# Shaping a nanobody against a putative CobE protein

The site on this putative CobE protein from Alphaproteobacteria posed a mixed chemical problem. Where a helix ran into a loop, nonpolar, polar and charged groups lay side by side, and a binder had to cover them while compensating for the water it displaced. All structures and binding effects here were computed, not measured.

Target sequence: MIAIGLGCRKTCPCDDIVLLVHACLRDAALTSAPAGLFTIDEKREETGLIEAAAKLGLPLAFLDRATLAKAAPRAKTRSERVQSLFNLPSIAETAALAGAGEDSHLLLPRIARGFATCAIAESLS

Starting nanobody: QLQLVESGGGLVQAGGSMRLSCAASRNIDYHSMGWHRQAPGKQRELVAKIGGGRIRYADSVKGRFTISRDNTKNTVYLQMNSLKVEDTAVYYCAALNYITLEQYWGQGTQVTVSS

Structure prediction before any mutation:
Amino acid sequence: MIAIGLGCRKTCPCDDIVLLVHACLRDAALTSAPAGLFTIDEKREETGLIEAAAKLGLPLAFLDRATLAKAAPRAKTRSERVQSLFNLPSIAETAALAGAGEDSHLLLPRIARGFATCAIAESLS
Amino acid sequence: QLQLVESGGGLVQAGGSMRLSCAASRNIDYHSMGWHRQAPGKQRELVAKIGGGRIRYADSVKGRFTISRDNTKNTVYLQMNSLKVEDTAVYYCAALNYITLEQYWGQGTQVTVSS
């Protein structure tokens, strides 16, 4: 199972998110479609994420902090801003790992461009 | 719709070499490409993948197999060296359009490595 994790600042444009996801899919060299996009509950009101999911044709799931925190030991990137605001090393990495499953690993560590961040994780189960 | 046709499979002795080709019916500029294989009684597994200039190999083939692509010919190659009996499988070409997320598979080509 392949999961895409997303982070963004408030009012991040949809097109920036779509372009970043395309670049990450290319860089990960996936030959199987990802199962969906994952992010933190606090981003439910971000219309850029909702619109990007629709343009990509992928489901968008929101995960609580406790779920993301379980994935934190497997994250490779630490953002001081994200740690300060959410008590997590990275929203994108922890959302990808949590979305892919408990035994997941990163296929593509966090990439940031503009106001958006993206990571990709995989689980065999 | 993108069609993928594999060729180059057949019978080879252990220690030998073989080159597989995957011809795509249209351009592959926005596609990640890969090779998967399925041995009798086993699940399909990744062999190698290439996209955006990045290449990855399964641990079992690293150093022996090389994936490459020629976008001007819409073709992906798998050079297989130092072949082992355990490399015997049907080899499938796969593609993902990383813009549209459409996934495509070839019909496969048989590779048989004899001792």

Numbering ran sequentially along each chain, without an antibody scheme. Each trial mutated the current lead, and mutations were carried forward only where stated.

## CDR3 and the target loop

Trial 1 combined S32N, L96M and Y98E. Binder Ser32 touched target Ala29, Leu96 lay along the target loop from Leu30 to Ala33, and Tyr98 met target Leu25 and Arg26. The variant was predicted to bind much more weakly. It could not be placed reliably, perhaps partly because aromatic packing was lost.

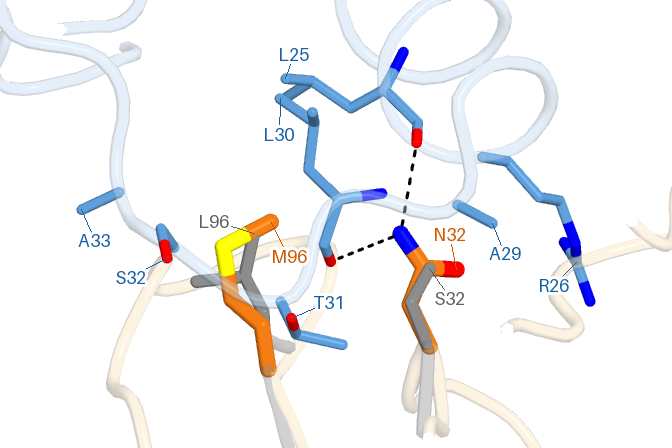
L96M and S32N near target Leu25 and Ala29 to Ala33, with old side chains gray, new ones orange and target residues blue. The close-ups each come from a single predicted structure, whose polar contacts are dashed; the text counts only contacts that most of the models share.

Trial 2 paired G52E, at a CDR2 glycine grazing target Arg26, with L96H against the target loop. Predicted binding was far weaker, with no dependable placement. Histidine may have been too polar to replace leucine.

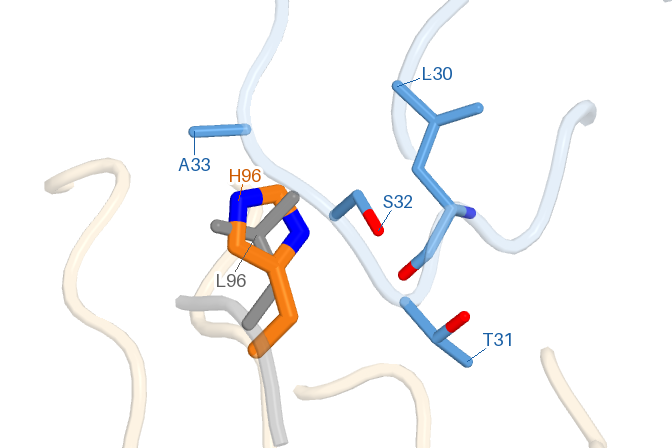
L96H beside target Leu30 to Ala33.

Trial 3 made R56K, L96F and Q103D. Besides Leu96's loop contacts, binder Arg56 and Gln103 hydrogen-bonded to the target backbone at Leu107 and Thr31, respectively. This design was predicted to bind more weakly. Phe96 additionally reached target Leu25 and Pro34, but both hydrogen bonds disappeared, possibly outweighing new ones from CDR2.

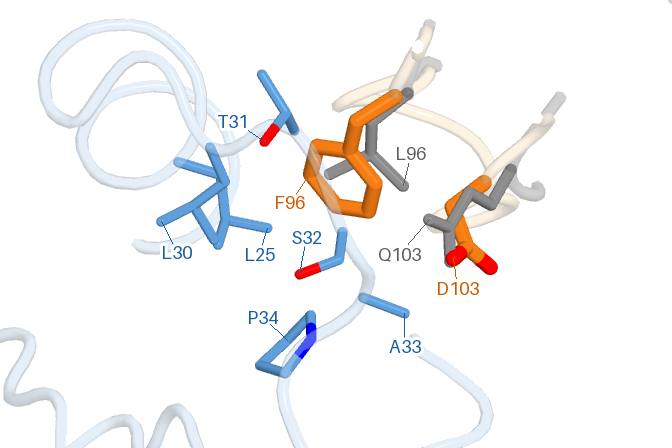
L96F and Q103D near target Leu25 and Leu30 to Pro34.

In trial 4, K49Y changed a CDR2 lysine resting against target Ala29, and L96D changed the loop-facing leucine. Much weaker binding was predicted, and the binding mode was uncertain. Burying aspartate where leucine had sat was probably costly.

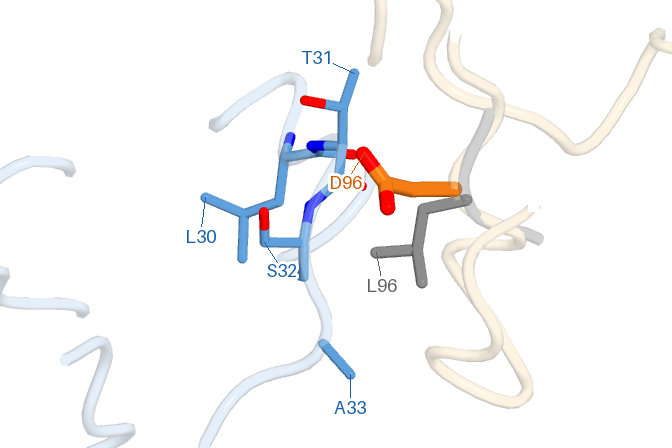
L96D overlaid on the earlier pose, beside target Leu30 to Ala33.

## Around the end of the target helix

Trial 5 introduced R54N and R56H in CDR2, where Arg54 touched target Asp27 and Arg56 bonded to the backbone of target Leu107. The variant was predicted to bind more tightly and became the current lead. Binder Asn54 and Lys49 gained hydrogen bonds to the backbone of target Asp27 and Ala28, respectively. These plausibly repaid the lost bonds to target Leu107 and Thr31, although His56 found no stable partner.

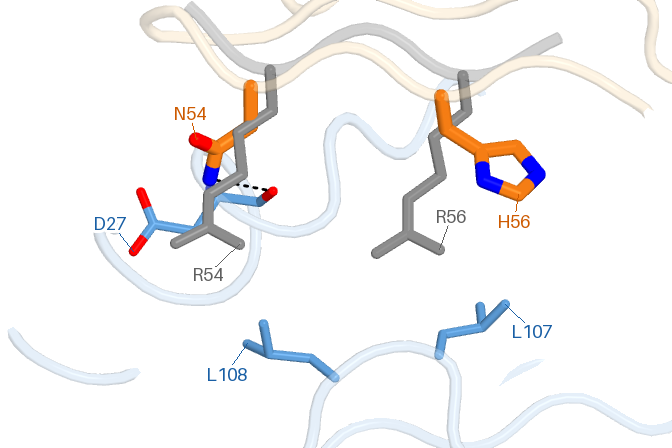
R54N and R56H with target Asp27, Leu107 and Leu108.

Trial 6 tested N54Y, at the asparagine bonded to target Asp27, and L96F against the loop. Modelled binding weakened sharply. Phe96 again reached target Pro34, while Tyr54 touched target Asp27 without the hydrogen bond, suggesting that bulk could not replace a well-placed polar group.

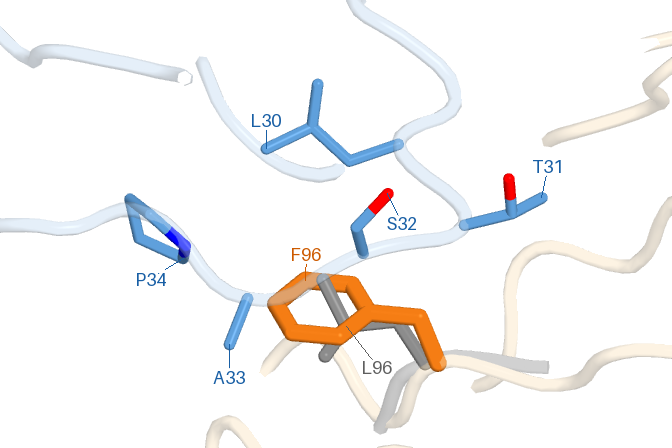
L96F beside target Leu30 to Pro34.

Trial 7 combined S32N in CDR1, G52D and Y98W. The old residues touched target Ala29, brushed target Arg26, and covered target Leu25 and Arg26, respectively. The design was predicted to bind more tightly, and all three mutations entered the current lead. Asn32 hydrogen-bonded to the backbone of target Leu25 and Leu30, Asp52 met target Arg26, and Trp98 extended to target His22. An amide bridging helix and loop and a broader ring may both have helped, though S32N had not rescued trial 1.

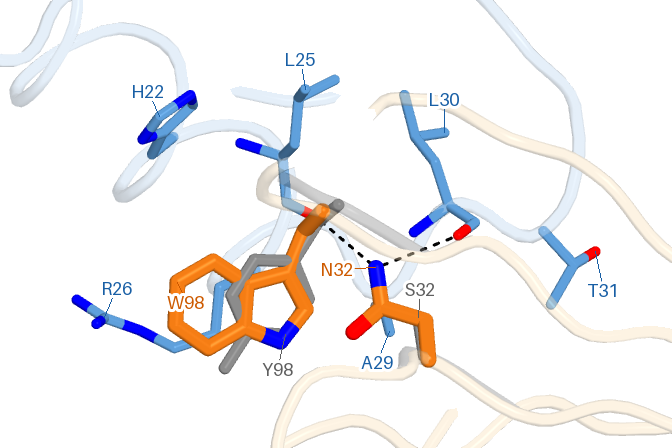
S32N and Y98W near target His22, Leu25, Arg26 and Leu30.

Trial 8 made G51S, G53I and Q103P. Binder Gly51 skimmed target Arg26 and Ala29, Gly53 had no lasting contact, and Gln103 bonded to the backbone of target Thr31 and Ala33. Predicted binding was about the same, so the current lead stayed. Binder Ser51, Asp52 and Ile53 engaged target Arg26 through a backbone hydrogen bond, a salt bridge and packing. Proline lost glutamine's bonds, perhaps cancelling those gains.

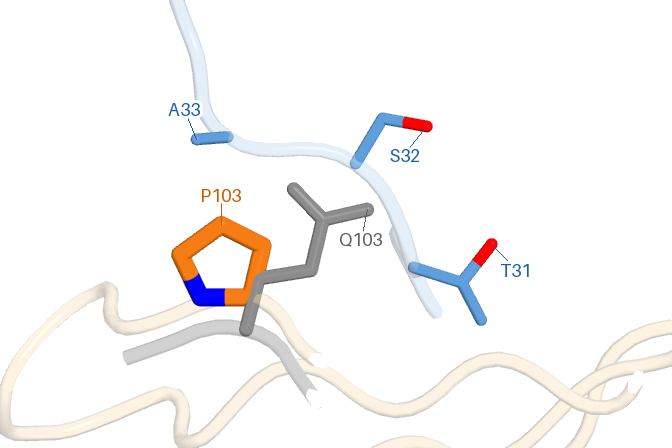
Q103P beside target Thr31, Ser32 and Ala33.

## The leucine patch and its neighbors

Trial 9 brought together G34Q, I99L and L101K. Binder Gly34 grazed target Thr31, Ile99 contacted target His22, and Leu101 covered target Leu25, Pro34 and Leu58. The variant was predicted to bind far more weakly and lacked a trustworthy pose. A charge on that nonpolar patch was one plausible cause.

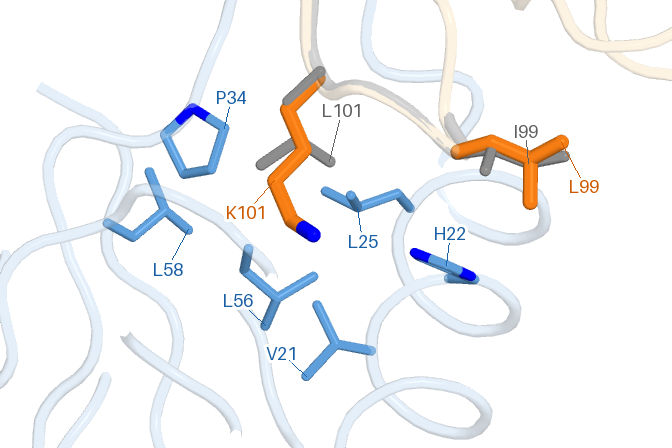
L101K and I99L overlaid on the earlier pose, near target His22, Leu25 and Leu58.

Trial 10 used N32M, K49L and I99Q. Binder Asn32 and Lys49 bonded to the target backbone around the helix end, while Ile99 met target His22. Predicted affinity fell steeply. No clear complex emerged, but neither methionine nor leucine could have supplied those side-chain hydrogen bonds.

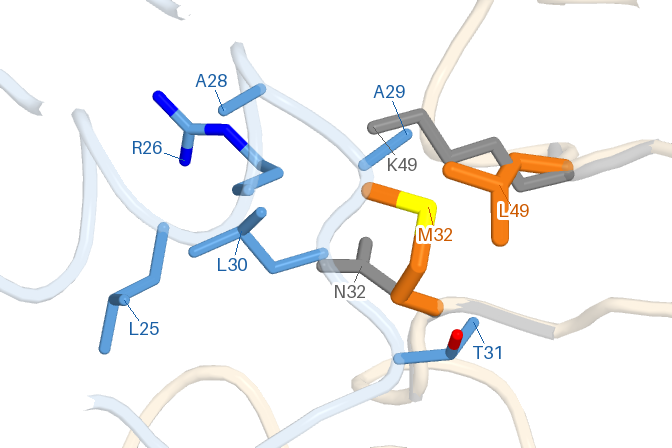
N32M and K49L overlaid on the earlier pose, near target Leu25, Ala28 and Leu30.

Trial 11 joined D52K, at the aspartate touching target Arg26, with L101K on the nonpolar patch. It was predicted to bind much more weakly, with no settled orientation. Repulsion from arginine and burial of charge could each have contributed.

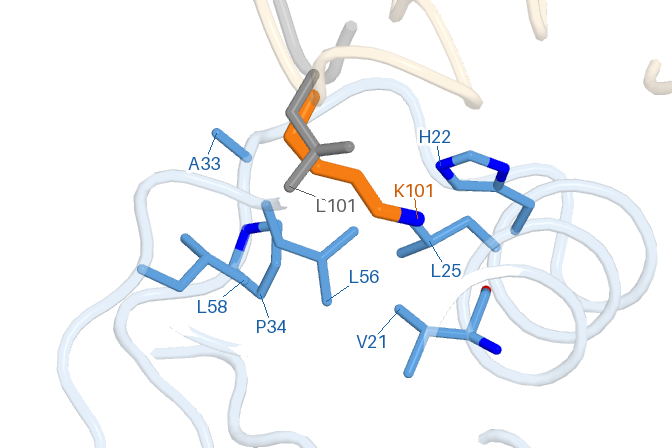
L101K overlaid on the earlier pose, near target Leu25, Pro34 and Leu58.

In trial 12, N32I, D52E and W98M altered the bridging amide, the partner of target Arg26 and the ring against the helix. Computed binding was far weaker and the placement doubtful, possibly because hydrogen bonds and aromatic surface were removed together.

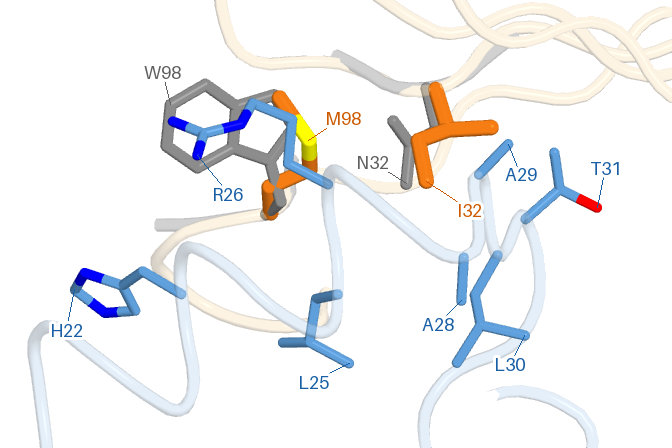
W98M and N32I overlaid on the earlier pose, near target His22, Leu25 and Leu30.

## The junction of helix and loop

Trial 13 applied K49E, at the lysine bonded to target Ala28's backbone, and L96Y along the loop. The design was predicted to bind much more weakly. Its geometry was unresolved, but glutamate's inability to donate a hydrogen bond and tyrosine's bulk offered likely explanations.

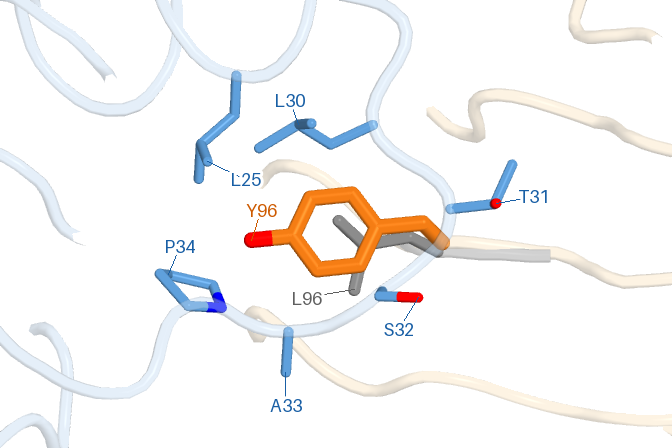
L96Y overlaid on the earlier pose, beside target Leu30 to Pro34.

Trial 14 comprised K49H, G51Y and Q103S. Binder Lys49 and Gln103 bonded to the target backbone, and Gly51 lightly touched target Arg26 and Ala29. Far weaker binding was predicted, without a reliable arrangement. Shorter side chains may have missed their partners while tyrosine crowded the helix.

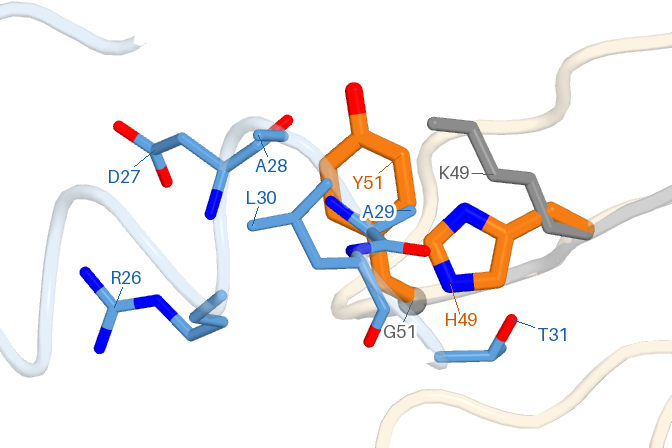
K49H and G51Y overlaid on the earlier pose, near target Arg26 to Thr31.

Trial 15 placed N32W at the amide bridging target Leu25 and Leu30, and L101Y on the nonpolar patch. The variant was predicted to bind much more weakly. Yet Trp32 bonded to the backbone of target Leu25, Arg26 and Ala28, and Tyr101 to that of target Leu56. Binder His36, Lys49 and Ile99 lost their earlier hydrogen bonds, but the contacts did not clearly explain so large a decline.

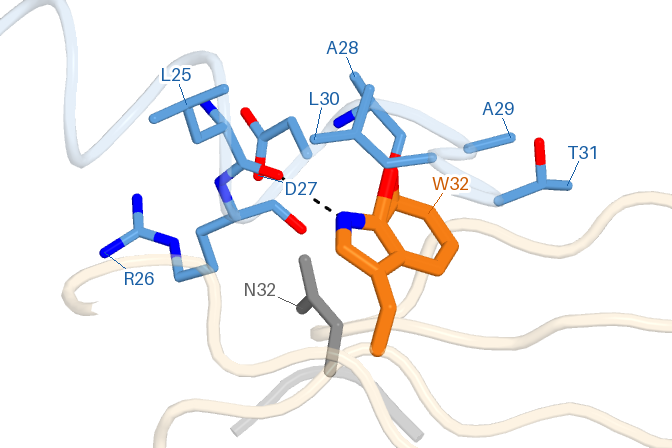
N32W beside target Leu25 to Thr31.

Trial 16 paired K49M, at the donor to target Ala28, with W98E, at the ring covering target His22, Leu25 and Arg26. Predicted binding dropped greatly and no credible pose remained, consistent with losing both donor and ring.

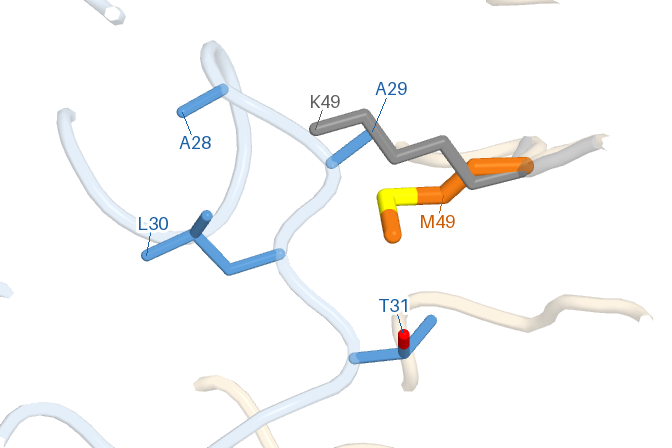
K49M overlaid on the earlier pose, beside target Ala28 to Thr31.

Trial 17 made N32S, N54Y and Q103E, replacing amides bonded to the target backbone across helix and loop. It was predicted to bind far more weakly. The complex was poorly defined, plausibly because that network was disrupted in several places.

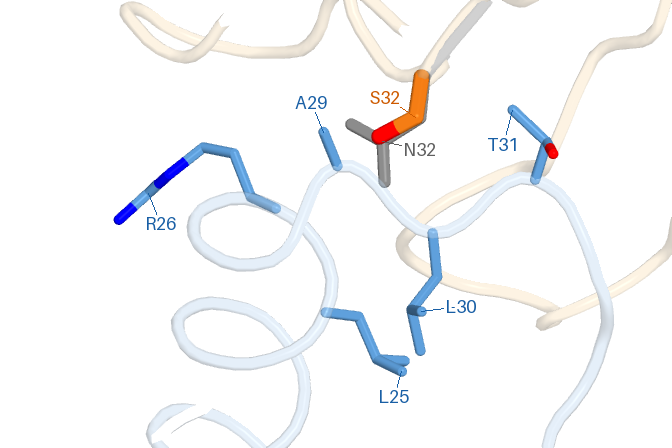
N32S overlaid on the earlier pose, near target Leu25, Ala29 and Leu30.

Trial 18 combined Y30N, G51S and G53I. Binder Tyr30 and Gly53 lacked persistent contacts, while Gly51 brushed target Arg26 and Ala29. The design was predicted to bind more tightly and became the current lead. The interactions with target Arg26 from trial 8 returned, and binder Asn54 and His56 gained bonds to target Asp27, although Ile99 left target His22. Binder Asn30 made no stable contact, so retaining Gln103 may explain the difference from trial 8, though an indirect effect of Y30N remained possible.

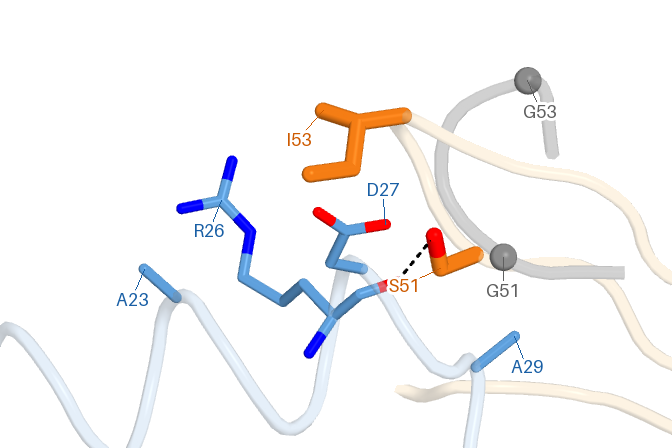
G51S and G53I near target Ala23, Arg26, Asp27 and Ala29.

## The interface as a whole

The best design came from trial 18 and was predicted to bind much more tightly than the start, with a confidently modelled interface. It carried Y30N, S32N, G51S, G52D, G53I, R54N, R56H and Y98W.

Final nanobody: QLQLVESGGGLVQAGGSMRLSCAASRNIDNHNMGWHRQAPGKQRELVAKISDINIHYADSVKGRFTISRDNTKNTVYLQMNSLKVEDTAVYYCAALNWITLEQYWGQGTQVTVSS

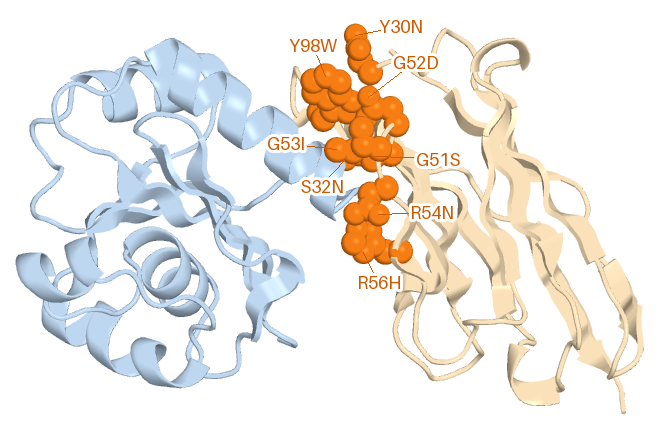
The final complex, with the target pale blue, the binder pale orange and side chains differing from the start as orange spheres.

Because mutations always came in groups, individual preferences remained inferences. The predictions favored polar binder side chains that reached the target backbone: Asn32, Lys49, Ser51, Asn54, His56 and Gln103. Around target Arg26, they favored an acidic binder residue at 52 and nonpolar packing at 53. They also favored a broad aromatic at binder position 98 against the helix, with leucines at 96 and 101 against the loop and nonpolar patch.

The predictions argued against charging or enlarging those leucines, removing the ring at 98, replacing Lys49, or trading the amides at 32 and 54 for bulk. Extra contact tended to accompany tighter predicted binding when the hydrogen bonds around the helix end were also preserved.